# A helical minibinder on the strands of VMP03_15980

A tryptophan, the only one in its chain, sits on a strand of the bacterial UPF0235 protein VMP03_15980, the target of this 73-residue minibinder. The structures and effects described here all came from prediction, and none was confirmed by experiment.

Target: MAGEGVWRVGGDLLLDVRLTPRADRDRIDGPSTLSDDATVLAVRVRAVPEDGKANAALTMLLAKALGLPKSRVTLETGATQRRKTLRIADADDAVEAAVRALLAR

Starting binder: SYYLDLYEQVLRVAGEIIAVARRAGGRAGRERARHVERLRELVIEQVERGRMTNEELIEARRKFRSLLRRYAA

Here is the predicted structure of the unmutated complex.
Amino acid sequence: MAGEGVWRVGGDLLLDVRLTPRADRDRIDGPSTLSDDATVLAVRVRAVPEDGKANAALTMLLAKALGLPKSRVTLETGATQRRKTLRIADADDAVEAAVRALLAR
Amino acid sequence: SYYLDLYEQVLRVAGEIIAVARRAGGRAGRERARHVERLRELVIEQVERGRMTNEELIEARRKFRSLLRRYAA
Repeated sequence: MAGEGVWRVGGDLLLDVRLTPRADRDRIDGPSTLSDDATVLAVRVRAVPEDGKANAALTMLLAKALGLPKSRVTLETGATQRRKTLRIADADDAVEAAVRALLAR
Repeated sequence: SYYLDLYEQVLRVAGEIIAVARRAGGRAGRERARHVERLRELVIEQVERGRMTNEELIEARRKFRSLLRRYAA
């Protein structure tokens, strides 16, 4: 199921994530297959879930991992859910390759 | 044209998902509907900007069909 977990919408990428807050570290764990066979990027953050703190830590961690300004990575859906979709704006081929490499770990 | 046929299919499947999610109702149904509404809007935006290829529309159709299976289950 190549390409699951990320898909390109024109100039942007949409990346599906399962976020675990209150973890022992901030870490991008790699691909995970959920019970409905969807592939997501599993991510852990130390931040607490309250007041959007875990969401902010998530987008910052992804932006840093991809070498992008934080404004290029935004939460598209799932603000109150563990399963989220991030938008990576104006993602060139190099950024896309980097995202797909995270999903290939 | 093949492109327009693909685009129409993508929008139709998105609409089907939204209808299914709204019919299920509740918090989960509303969140699912909003999720797909935002995805559809992004597809429309990128098509209008001339940034979507046939391949990307095929991928969007596949993604939406996968979501439909998940939400209808």

The binder laid its second and third helices across the target's strands. Its L39, A60, K63 and F64 gathered around that tryptophan, W7, while its L42 and M52 met the target's V9. Each mutant carried one substitution and was compared with the working design, the best found up to that point.

## The rim of the interface

R70Y, near the end of the binder's third helix, gave a predicted loss. The arginine had formed a salt bridge with the target's D36, despite lying near the target's positive R83. Tyrosine still touched D36 but could not pair with its charge, which probably cost more than the relief from R83 returned.

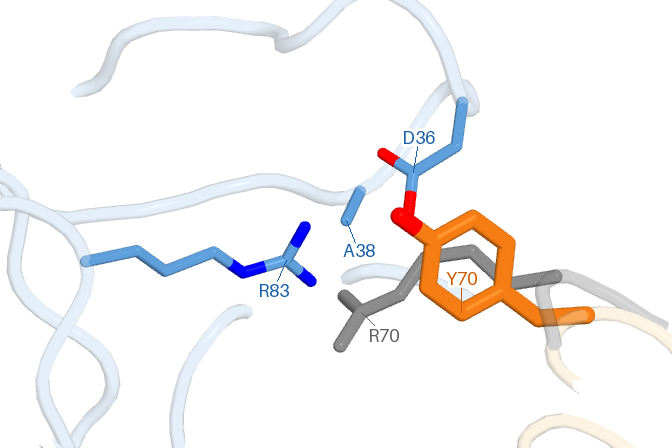
R70Y beside the target's D36, A38 and R83, with the old side chain in gray, the new one in orange and target residues in blue. Throughout, dashed lines are the polar contacts of just the one model drawn; the text goes by what most predictions agree on, which may be fewer bonds.

H35Q, in the second helix, left the prediction about level. Glutamine stayed against the target's T77 without the histidine's hydrogen bond, and the binder's L39 and F64 slipped off W7. A new contact between the binder's M52 and the target's G10 may have compensated in part. The histidine stayed.

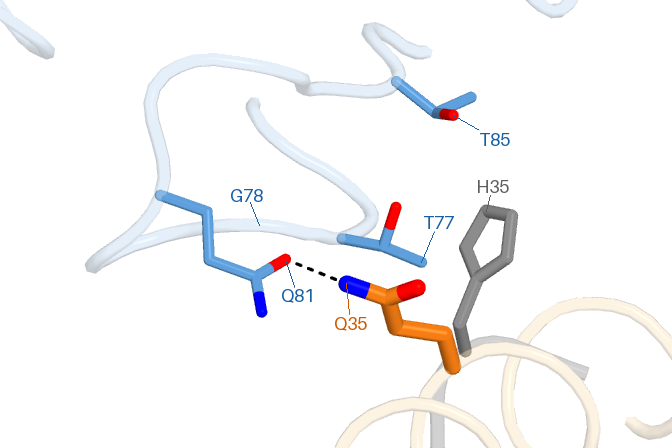
H35Q with the target's T77, G78, Q81 and T85.

A predicted loss followed M52L, in the loop between those helices. Leucine kept the methionine's contact with the target's V9 and added G10, but the binder's R51 left G10, and its E31 lost a hydrogen bond to the target's T80. Unbranched, flexible methionine may have fitted here with less disturbance.

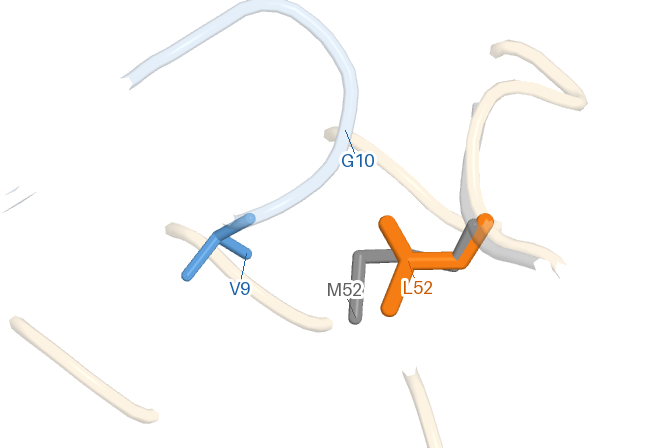
M52L next to the target's V9 and G10.

R62Y, in the third helix, made no appreciable difference and was not kept. Arginine had only grazed the target's A2, and tyrosine found no lasting partner. The neighboring binder residue K63 exchanged its salt bridge with the target's D16 for a backbone hydrogen bond to G3.

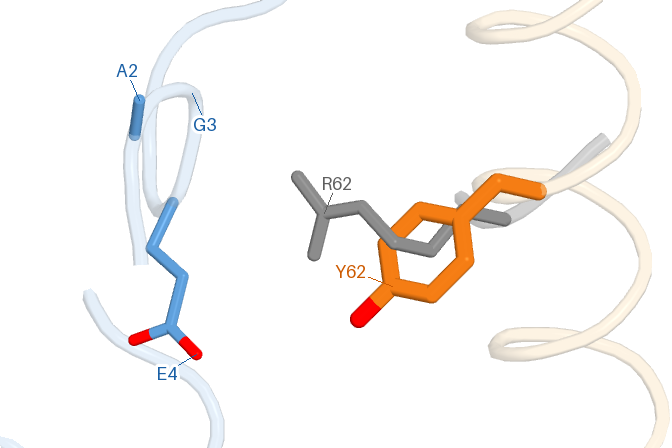
R62Y near the target's A2, G3 and E4.

## The central strands and the glycine loop

L42V brought a large predicted gain. Leucine, in the second helix, had rested against the target's V9, L14 and R87. Valine kept V9 and R87, traded L14 for E76, and was joined on V9 by the binder's V43. The shorter side chain probably let the helix settle closer to the strands, outweighing both valine's weaker helix propensity and the loss of the binder's E31 hydrogen bond to T80. This mutant became the working design.

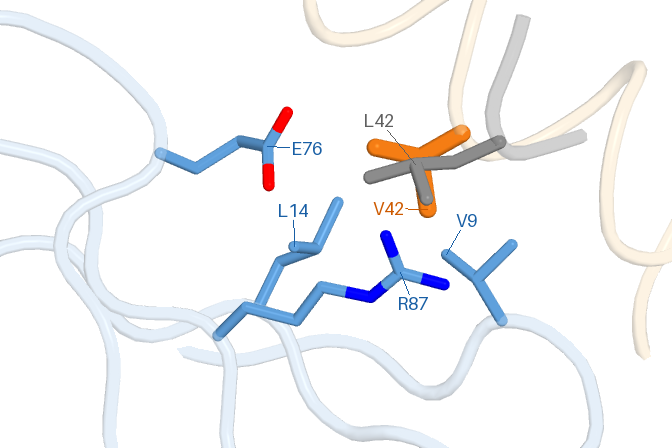
L42V among the target's V9, L14, E76 and R87.

One helical turn along, Q46Y produced a large predicted loss. Glutamine had lain against the target's V9 and G10 and hydrogen-bonded to the backbone of G11. Tyrosine replaced that bond with one to D12, and the binder's R51 lost its salt bridge to the target's D90. Glycine loops leave their backbone accessible to a slender amide, and a rigid ring seems to have suited this one poorly.

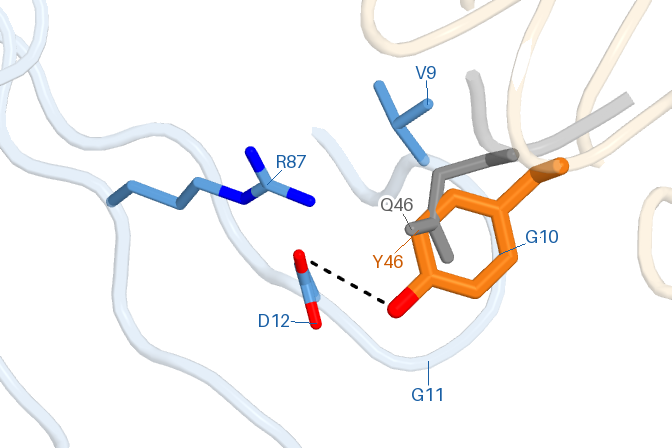
Q46Y with the target's V9, G10, G11, D12 and R87.

A60K, in the third helix, also caused a large predicted loss. Alanine had sat directly against the target's W7, whereas the lysine mutant could not be placed reliably on the target, leaving no new contacts to interpret. A long, charged side chain most likely had no room where a methyl group had fitted.

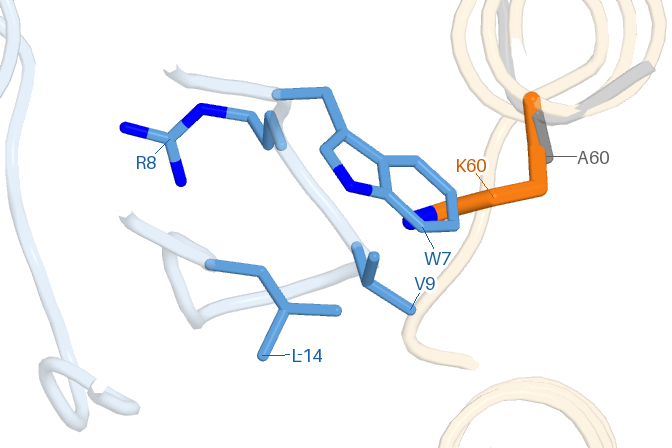
A60K laid onto the earlier design's pose, with the target's W7, R8, V9 and L14.

## The polar flanks

With H35R, the prediction was a loss. Arginine gave up the hydrogen bond to the target's T77 and formed a salt bridge with D16, but also approached the positive R83. The binder's R38 and Q46 lost their backbone bonds to E76 and G11, with Q46 switching to V9, and its V43 left V9. Since glutamine had been tolerated without the T77 bond, arginine's length and charge were the likelier problem.

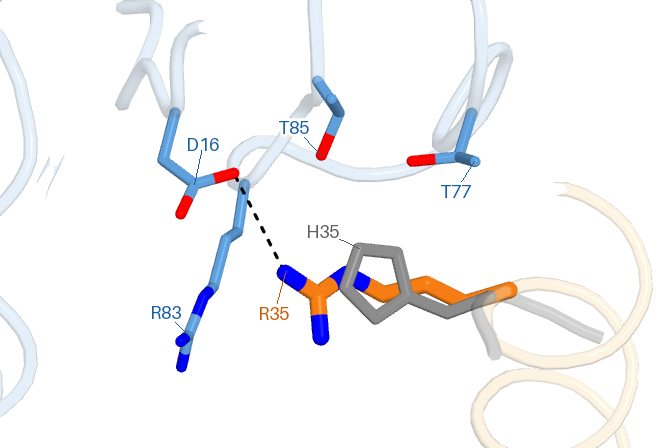
H35R among the target's D16, T77, R83 and T85.

R62I registered a predicted loss. In the working design the arginine had no persistent target contact, and isoleucine merely brushed A2, while the binder's R70 moved near the target's R83. These small shifts offered no clear explanation, especially as tyrosine had shown that the charge at 62 was dispensable.

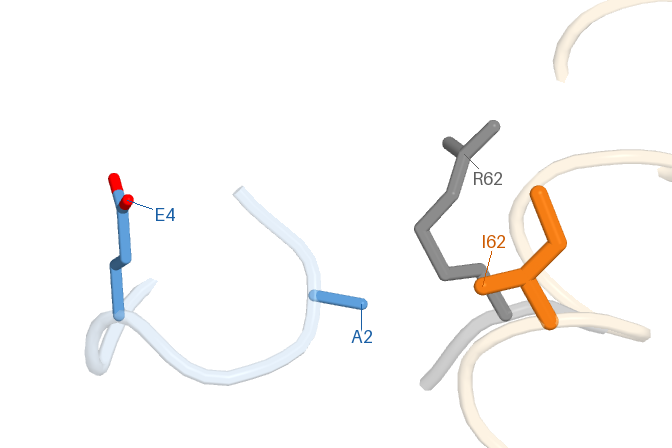
R62I near the target's A2 and E4.

Trimming the second helix's glutamate with E31A led to a predicted loss as well. The longer side chain had leaned on the target's Q81, which alanine could scarcely reach. Nothing else changed, suggesting that even this peripheral contact was useful.

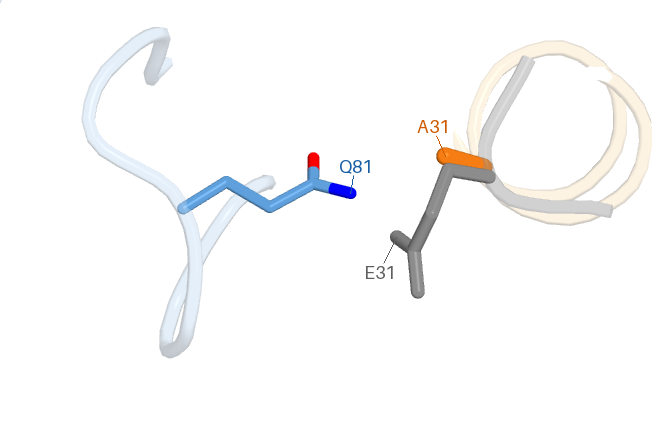
E31A opposite the target's Q81.

## Along the tryptophan's strand

E56D, early in the third helix, resulted in a predicted loss. Glutamate had lain against the target's R8 and hydrogen-bonded to the backbone of G10. Aspartate, one methylene shorter, hardly reached either. The binder's V43 also came away from W7 and V9, and its Q46 from G10, so keeping the charge had not kept the fit.

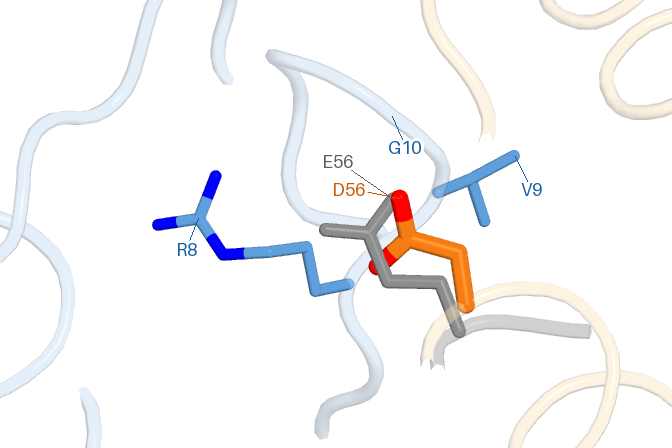
E56D alongside the target's R8, V9 and G10.

E56S came out roughly even and was not adopted. Serine held neither R8 nor G10, but the binder's V43 stayed in place, and its Q46 and R51 gained a hydrogen bond and a salt bridge, respectively, to the target's D12. Those differences may explain why serine fared better than aspartate. The negative charge at 56 appeared unnecessary.

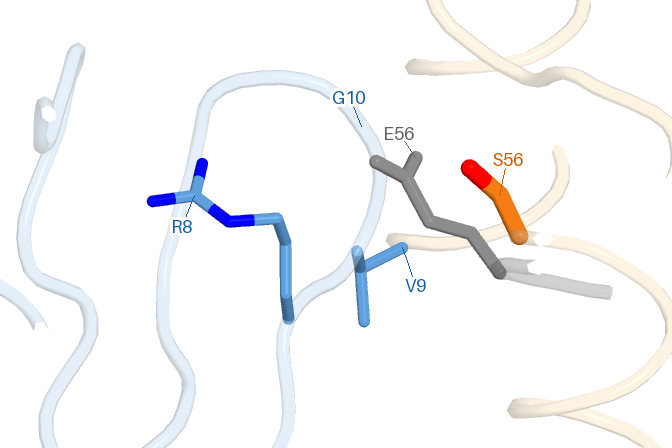
E56S with the target's R8, V9 and G10.

For A60I, the predicted loss was large. Isoleucine retained the contact with the target's W7 and extended to V9, but the binder's V43 lost both of those residues and its V42 lost R87. The extra bulk apparently propped the second helix off the strands. Together with the lysine result, this pointed to a size limit at 60, whatever the polarity.

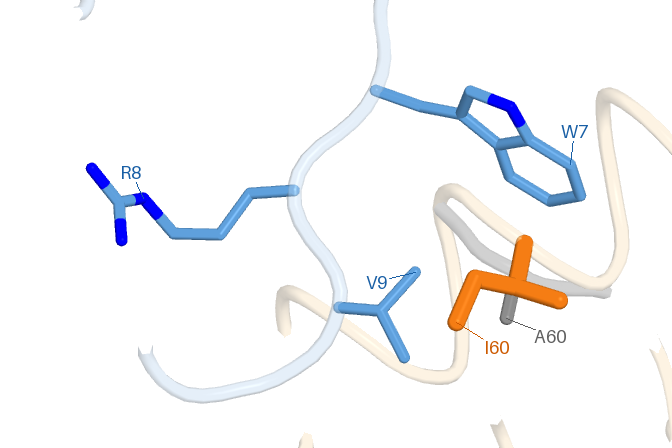
A60I against the target's W7, R8 and V9.

Q46N yielded a predicted loss. Asparagine preserved the glutamine's contacts with the target's V9, G10 and G11, and added hydrogen bonds to the V9 backbone and to D12. The only evident drawback was the binder's R70 approaching the target's R83, so the contacts did not readily account for the result. As with tyrosine, reaching D12 did not make up for replacing glutamine.

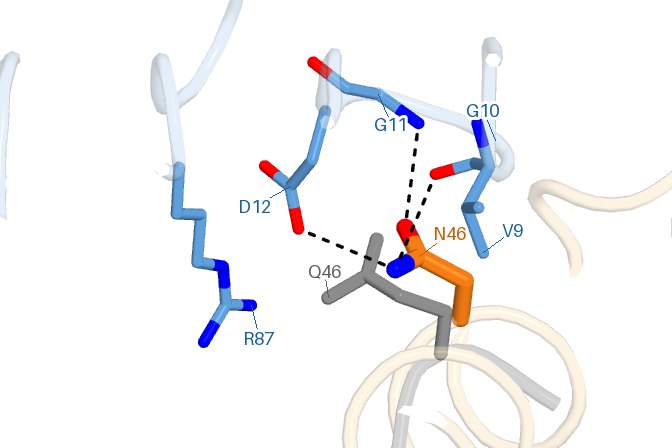
Q46N beside the target's V9, G10, G11, D12 and R87.

The charge reversal E59R, in the third helix, was essentially neutral. Glutamate had only skimmed the target's V6, W7, R8 and R100, and arginine made no sustained contact, so there was probably little to lose. The working design kept its glutamate.

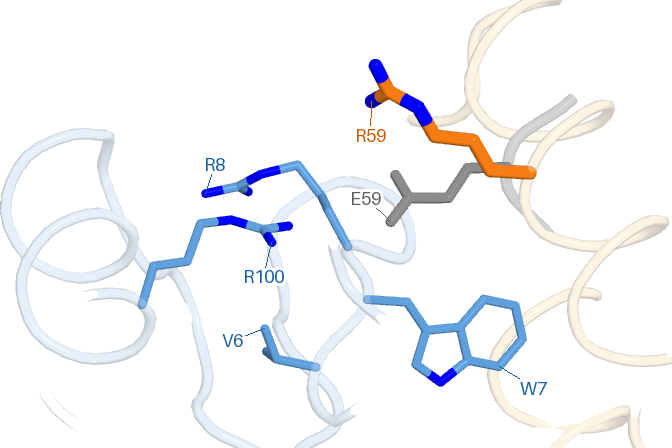
E59R near the target's V6, W7, R8 and R100.

Neither gain nor loss was predicted for K63R, which was also set aside. Both side chains lay against the target's W7, as their long aliphatic stems allow. Arginine swapped the lysine's salt bridge with D16 for a hydrogen bond to the V6 backbone, apparently a fair exchange.

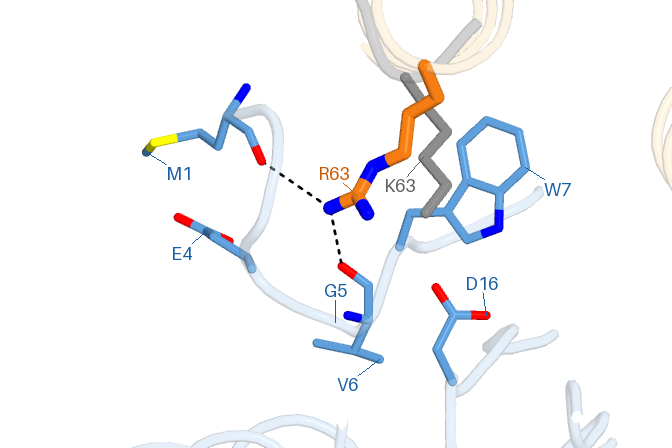
K63R with the target's W7 and nearby E4, G5, V6 and D16.

## Charged residues around the site

E45L, in the second helix, incurred a predicted loss. Glutamate had formed a salt bridge with the target's R87, and leucine found nothing to hold. The binder's V43 also left V9, and its Q46 moved its hydrogen bonding from G11 to V9 and D12. The ion pair may have helped keep this stretch of helix aligned.

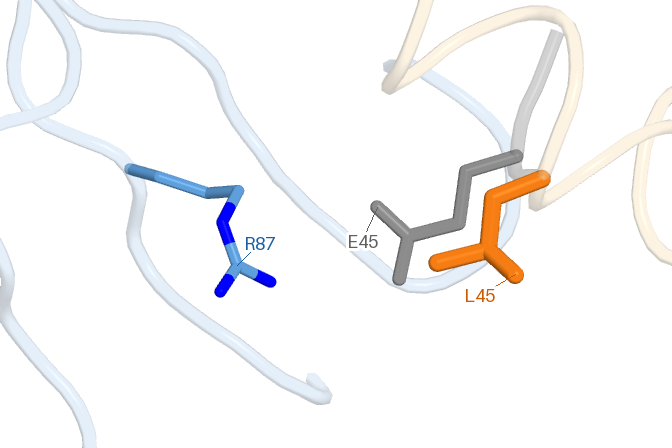
E45L facing the target's R87.

The conservative R70K gave a predicted loss too. In the working design, arginine rested on the target's D36 and A38. Lysine formed a salt bridge and a backbone hydrogen bond with D36, but left A38 and came near R83, while the binder's E56 lost the target's R8. Because tyrosine had also fallen short, arginine's combination of charge and a broad, flat tip seemed to matter more than either feature alone.

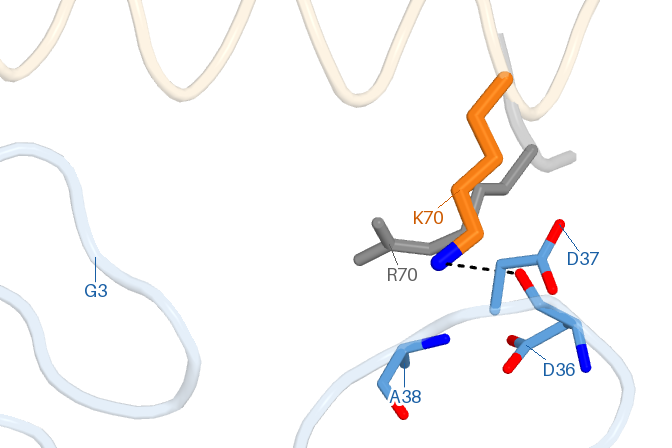
R70K with the target's G3, D36, D37 and A38.

E56Y delivered a predicted gain. Tyrosine gave up the glutamate's hydrogen bond to the target's G10 backbone and instead lay against both R8 and G10. An aromatic ring can cover an arginine side chain and the bare surface of a glycine, and it plausibly supplied contact that aspartate and serine were too short to make. The substitution was kept.

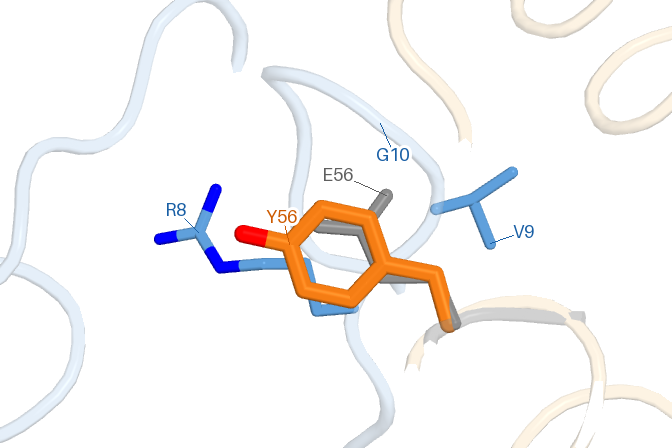
E56Y against the target's R8, V9 and G10.

## The whole interface

The best design overall was L42V/E56Y, a large predicted gain over the starting binder, with a confidently modelled interface.

Final binder: SYYLDLYEQVLRVAGEIIAVARRAGGRAGRERARHVERLREVVIEQVERGRMTNEYLIEARRKFRSLLRRYAA

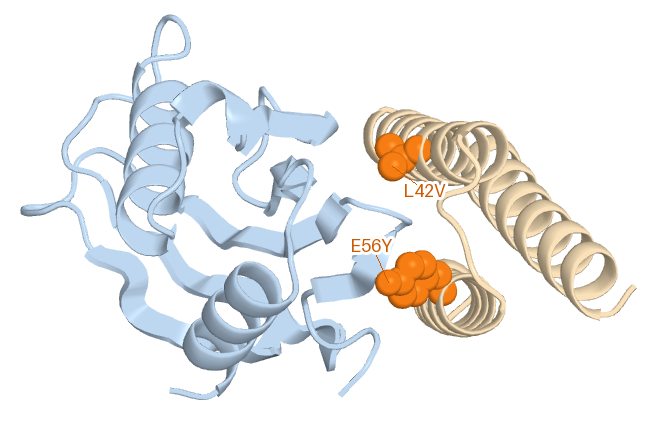
The final complex, with the target in pale blue, the binder in pale orange and the side chains that differ from the start as orange spheres.

The predictions favored a close, hydrophobic fit over the target's W7 and V9, supplied by the binder's L39, V42, V43, M52, A60 and F64. Compact side chains did best at 42 and 60, flexible methionine at 52, and an aromatic ring at 56, over the target's R8 and G10.

Around that core, they favored glutamine at binder position 46 for the glycine loop, glutamate at 45 for R87 and at 31 for Q81, and arginine at 70 for D36 and A38. The binder's R38 and R51 paired with the target's E76 and D90 but were never varied. Histidine or glutamine served at 35, lysine or arginine at 63, and either charge at 59.

The changes to avoid, on these predictions, were above all bulk at 60 and a ring at 46, followed by arginine at 35, aspartate at 56 and isoleucine at 62. Added polar contacts were no guarantee of a gain, and several losses coincided with the binder's V43 leaving the target's V9.